A tyrosine on a helix of the target, a bacterial N-acetyltransferase domain-containing protein, is the landmark of this site, with side chains from a 78-residue minibinder gathered around it. Beside it lie a hydrophobic patch, an arginine and a glycine-rich loop.

Target: MIIEPVDDISPCHALRRAVFIEEQGISEPEEWDDLDSGAIHLLAYEGQTPLGTARLIIAGTTGKIGRLCVAKSARGTGLGAALVTEACLRLKARGCSRAYLSAQTYAIPFYERLGFTAYGEDYDDAGIPHRDMEKPL

Starting binder: LEFVEKMLKSKSTKLFYKLLKLAVETGTEEELDQIFRYIMYTMTDEESARKGLEMIYNVVSKNPKPFAEFEEIVKQIQ

The binder's second helix rests against that tyrosine, Y106, while its third runs from target R113 across F110 to the loop around G76. All structures and effects described here come from computational prediction rather than measurement.

The first round makes the replacement E29F in the binder's third helix, where the glutamate forms a salt bridge with target R113. This is predicted to be harmful, and the variant has no reliable placement on the target. Losing the charge pair is a plausible cause, and the starting design stays.

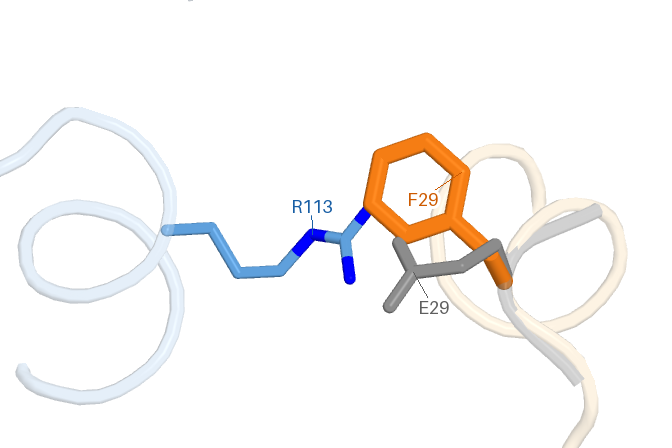
E29F beside target R113, with the old side chain gray, the new one orange and target residues blue. Throughout, dashed lines are the polar contacts of just the one model drawn; the text follows the consensus of the predictions, so the two can differ.

Round two pairs L20R with V24F in the second helix, where L20 leans on target P109 and V24 only grazes it. The modelled interaction gets weaker, and no dependable pose emerges. Either charge or added bulk could be awkward against this nonpolar surface.

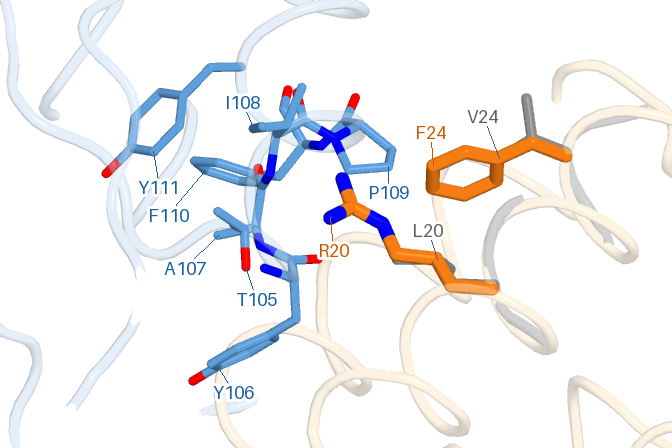
L20R and V24F with the target stretch from T105 to Y111.

Next comes K21R, at a second-helix lysine with no consistent target contact. It is predicted to be harmless. The arginine reaches target E112, but exposed salt bridges often bring little net benefit, and the replacement is not carried forward.

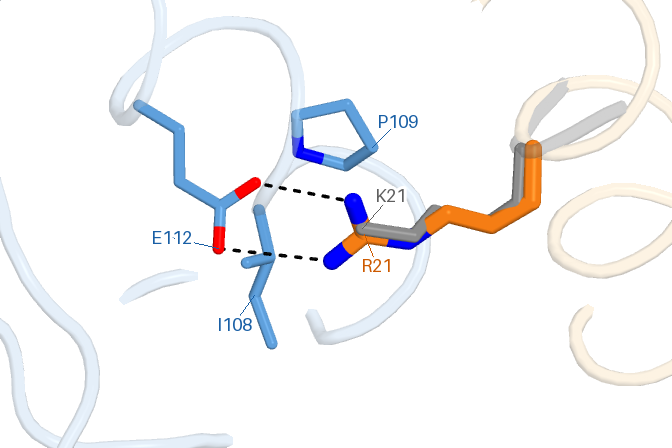
K21R with target I108, P109 and E112.

In round four, D33W replaces the other third-helix acid paired with target R113. The result is a predicted loss, with the binder's position left uncertain. As at binder position 29, an aromatic ring seems a poor substitute for a carboxylate facing arginine.

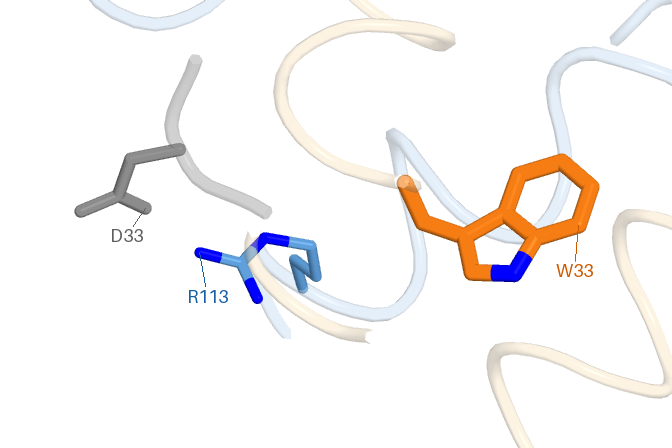
D33W next to target R113.

Round five combines T13I and R37Q. Binder T13 touches target Y106, while R37 lies along G76 to G78 and makes a main-chain hydrogen bond with G76. The pair is predicted to be harmful. With no trustworthy pose, there are no contacts to say which replacement is responsible.

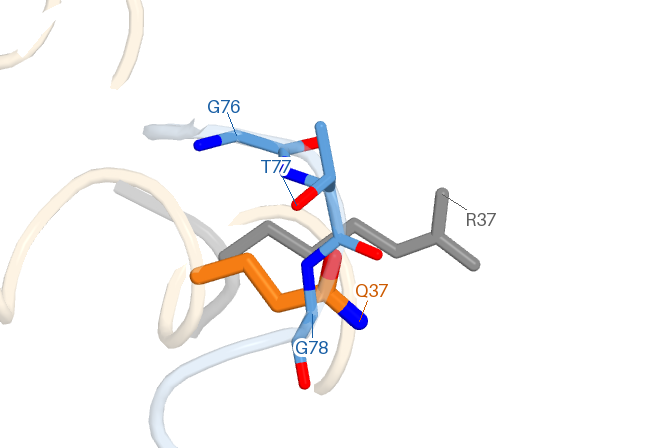
R37Q with target G76, T77 and G78.

K21L and Y41R follow. The lysine has no regular partner, whereas binder Y41, at the end of the third helix, hydrogen bonds to the backbone of target V70 and rests against V70 and R75. The modelled interaction weakens and the complex becomes ill defined. Removing the tyrosine is the likelier cause, though it is not isolated here.

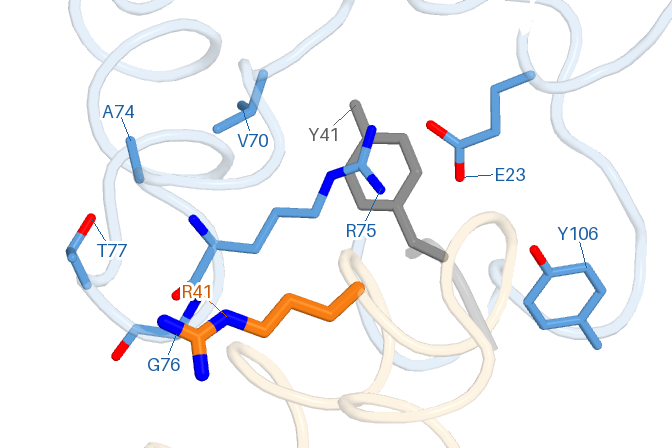
Y41R among target residues including E23, V70 and R75.

Round seven changes the same tyrosine alone, with Y41D. This too is a predicted loss without a convincing pose. Since neither charge has stood in for it, the ring and its hydrogen bond to target V70 probably matter.

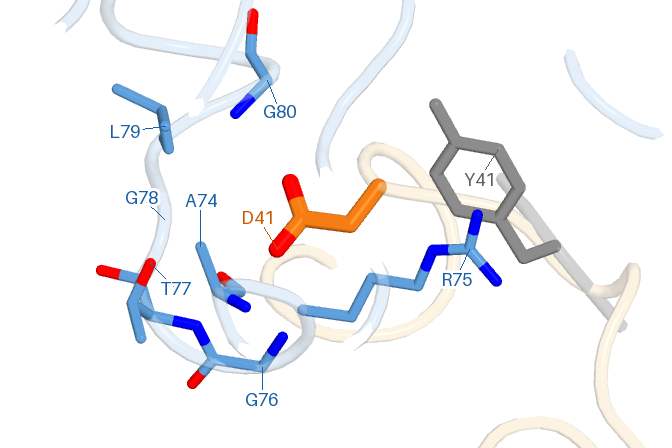
Y41D with the target segment from A74 to G80.

Still working from the starting design, round eight makes R37D, at the third-helix arginine lying along target G76 to G78. The predicted gain is large, and this becomes the best design so far. The aspartate hydrogen bonds to the target backbone all along G76, T77, G78, L79 and G80. In this enzyme family, such a loop typically cradles the pyrophosphate of acetyl-CoA. Its backbone NH groups likely form a nest that suits a carboxylate far better than arginine. The binder also settles differently, with L20 moving from target P109 to Y106 and F110.

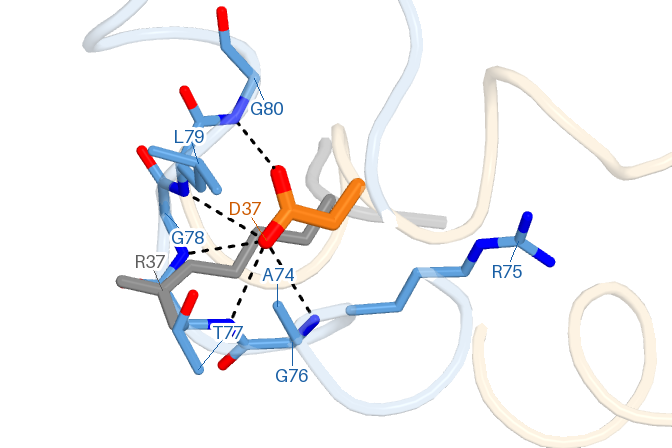
R37D with target residues A74 through G80.

With D37 in place, round nine tries Y17E and L32Q. Binder Y17, on the second helix, covers target Y106 and P109, and L32, on the third, meets F110 and R113. Together the replacements are predicted to be harmful. Q32 adds a hydrogen bond to R113, but E17 no longer reaches P109, so the loss of aromatic packing over the proline may be the cost.

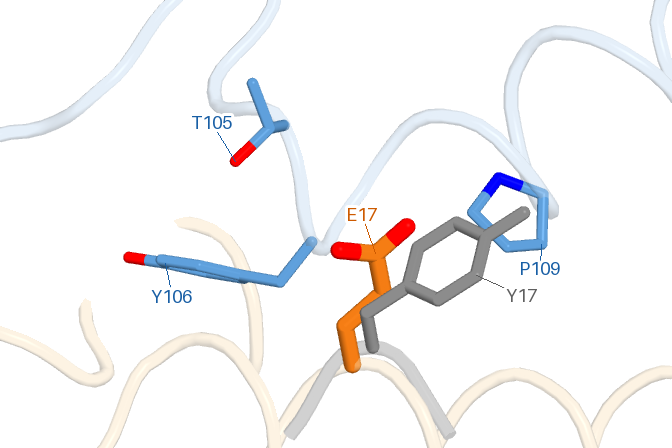
Y17E with target T105, Y106 and P109.

Round ten brings M40Q and T42W. Binder M40 touches target L68 and has a backbone hydrogen bond with Q104, while T42, in the following loop, sits against Y106. The modelled interaction is essentially unchanged, and neither is kept. Q40 trades the L68 contact for a hydrogen bond to target Y111, W42 stays on Y106, and binder E47 loses a salt bridge to K72. These changes may simply cancel.

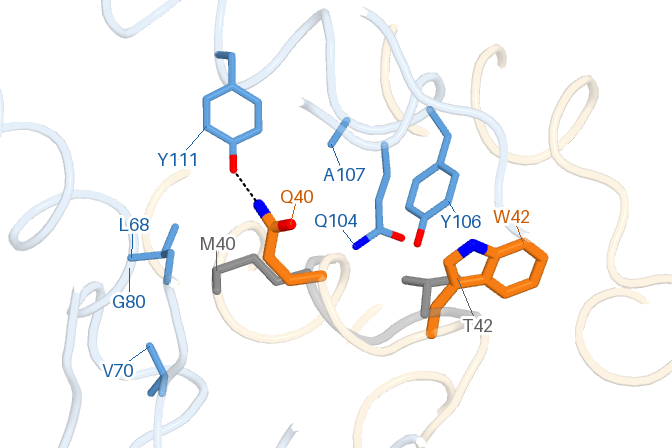
M40Q and T42W with target residues including L68, Q104, Y106 and Y111.

F16M and T42F then alter a second-helix residue and that same loop residue, both neighbors of target Y106. This is predicted to be helpful, and both join the best design so far. The new side chains still touch Y106, so the contacts do not explain the gain. A flexible methionine and a new ring may together fit the tyrosine more closely.

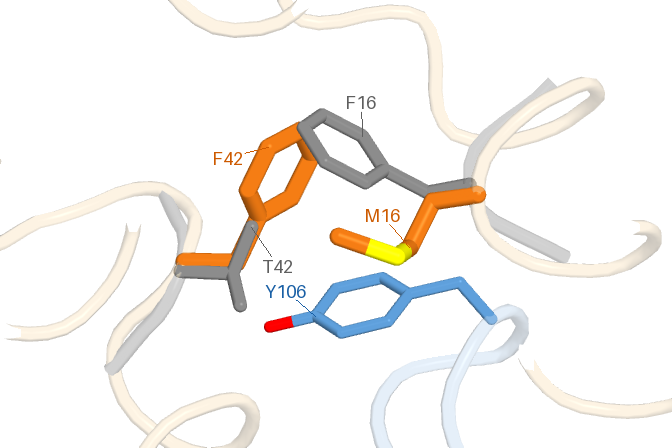
F16M and T42F around target Y106.

Round twelve makes D33T, where the aspartate now touches target A81 as well as pairing with R113. The prediction is neutral, so D33 stays. Threonine keeps the A81 contact and gives up the salt bridge, which therefore looks dispensable in this design. The earlier trouble with tryptophan may have come from its bulk, or from a binder that lacked D37.

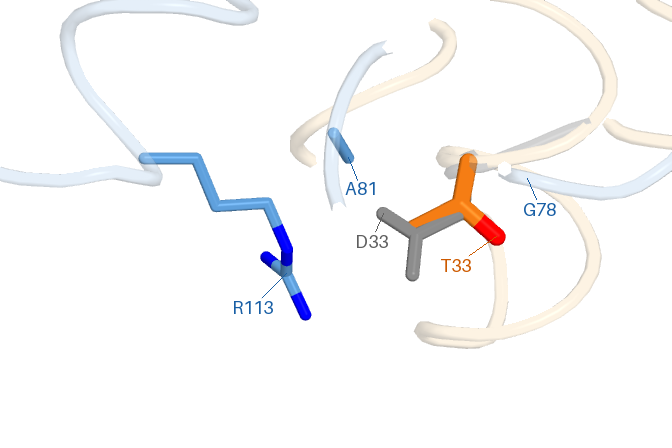
D33T with target G78, A81 and R113.

In round thirteen, Q34G removes a third-helix side chain resting on target G76, and D37E lengthens the acid bonded to the loop backbone. The modelled interaction gets much weaker. E37 retains those hydrogen bonds, but G34 hardly reaches G76, binder L20 leaves Y106 and F110, and V24 leaves F110. The longer acid may lever the binder off the hydrophobic patch, or glycine may loosen the helix.

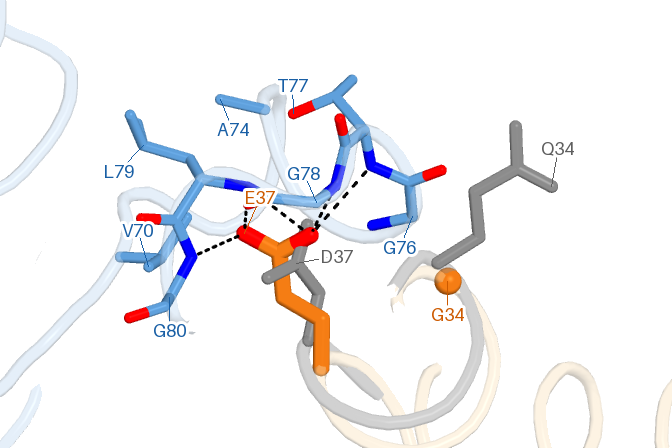
D37E and Q34G with target V70, A74 and G76 to G80.

Round fourteen combines L32E, at the leucine against target F110 and R113, with D45R, at a loop aspartate that pairs with K72 and R75 while sitting near E23. A large predicted loss follows. E32 gains a salt bridge to R113, but R45 forfeits the aspartate's bridges and brings positive charge up to K72, and binder M40 loses its bond to Q104. The charge reversal is the natural suspect, although an acid beside F110 could contribute.

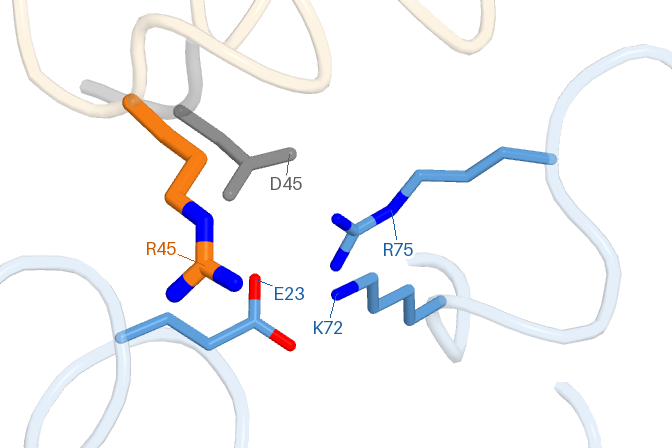
D45R with target E23, K72 and R75.

T44I and E47K come next. Binder T44, in the loop, touches target Q24, and E47, in the fourth helix, forms a salt bridge with K72. The pair is predicted to be harmless and is left behind. I44 spreads onto target E23 and I128 while K47 loses steady contact, so extra packing may offset the missing bridge, or neither may matter much.

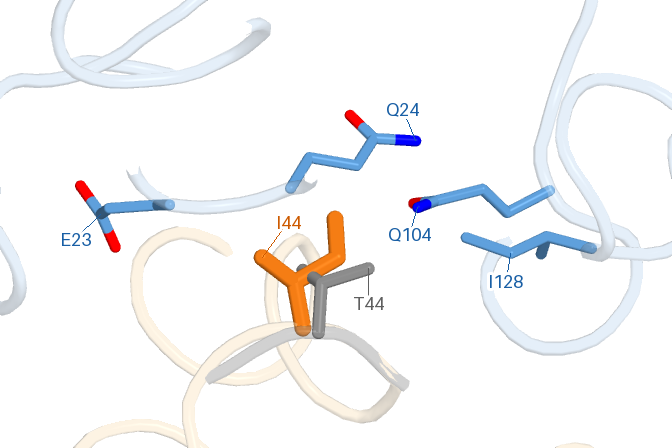
T44I with target E23, Q24, Q104 and I128.

Round sixteen makes L20S and L32S, at leucines that both touch target F110, with L20 also on Y106 and L32 on R113. The modelled interaction gets stronger, and both serines are carried forward. S20 hydrogen bonds to the Y106 backbone and nestles against P109 and F110, while S32 keeps only R113, which binder E29 now also touches. Smaller side chains may let the helices approach more closely, though neither serine can be credited alone.

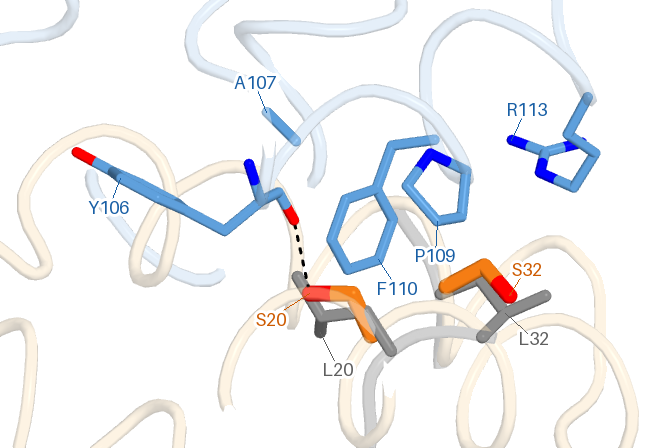
L20S and L32S with target Y106, A107, P109, F110 and R113.

Round seventeen tries S32Q and Y38F in the third helix. The serine touches target R113, and the tyrosine lies on R75 and G76, hydrogen bonding to the R75 backbone. There is no appreciable predicted gain or loss, and neither is adopted. Q32 makes a hydrogen bond to R113, while F38 keeps the packing but loses the bond to R75, possibly an even exchange.

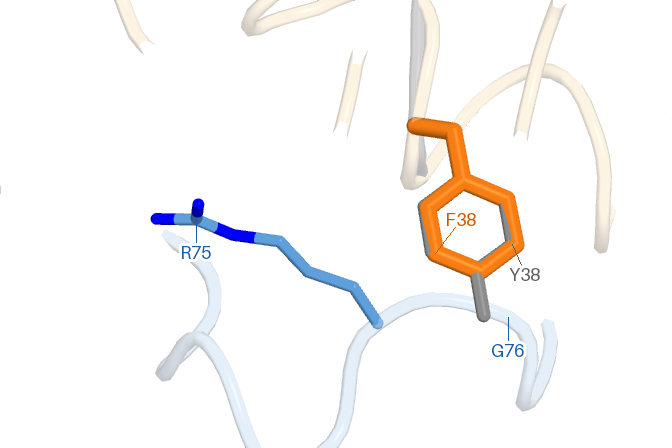
Y38F with target R75 and G76.

The best design overall is the one from round sixteen, carrying F16M, L20S, L32S, R37D and T42F. Its interface is confidently modelled, and its predicted interaction is far stronger than that of the start.

Final binder: LEFVEKMLKSKSTKLMYKLSKLAVETGTEEESDQIFDYIMYFMTDEESARKGLEMIYNVVSKNPKPFAEFEEIVKQIQ

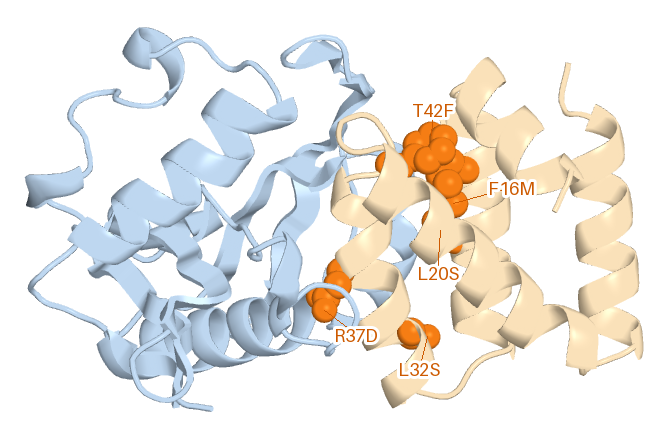
The whole final complex, with the target pale blue, the binder pale orange and side chains that differ from the start as orange spheres.

Above all, the predictions favor aspartate at binder position 37, facing the backbone of target G76 to G80. Arginine is much poorer there, and glutamate, tried only alongside Q34G, comes with a large predicted loss. Nearby, they favor keeping tyrosine at 41 against target V70 and, judging from a paired replacement, an acid at 45 for K72 and R75.

Around target Y106, P109 and F110, the preference appears to be for closely fitting, uncharged side chains: binder M16 together with F42, a retained Y17, and serines together at 20 and 32. Salt bridges at the rim, from binder positions 21, 33 and 47, seem to count for less. The predictions argue against large aromatics at 29 or 33 beside target R113 and against charge at 41. Less directly, they also disfavor positive charge at 45 and bulky replacements at 20 and 24.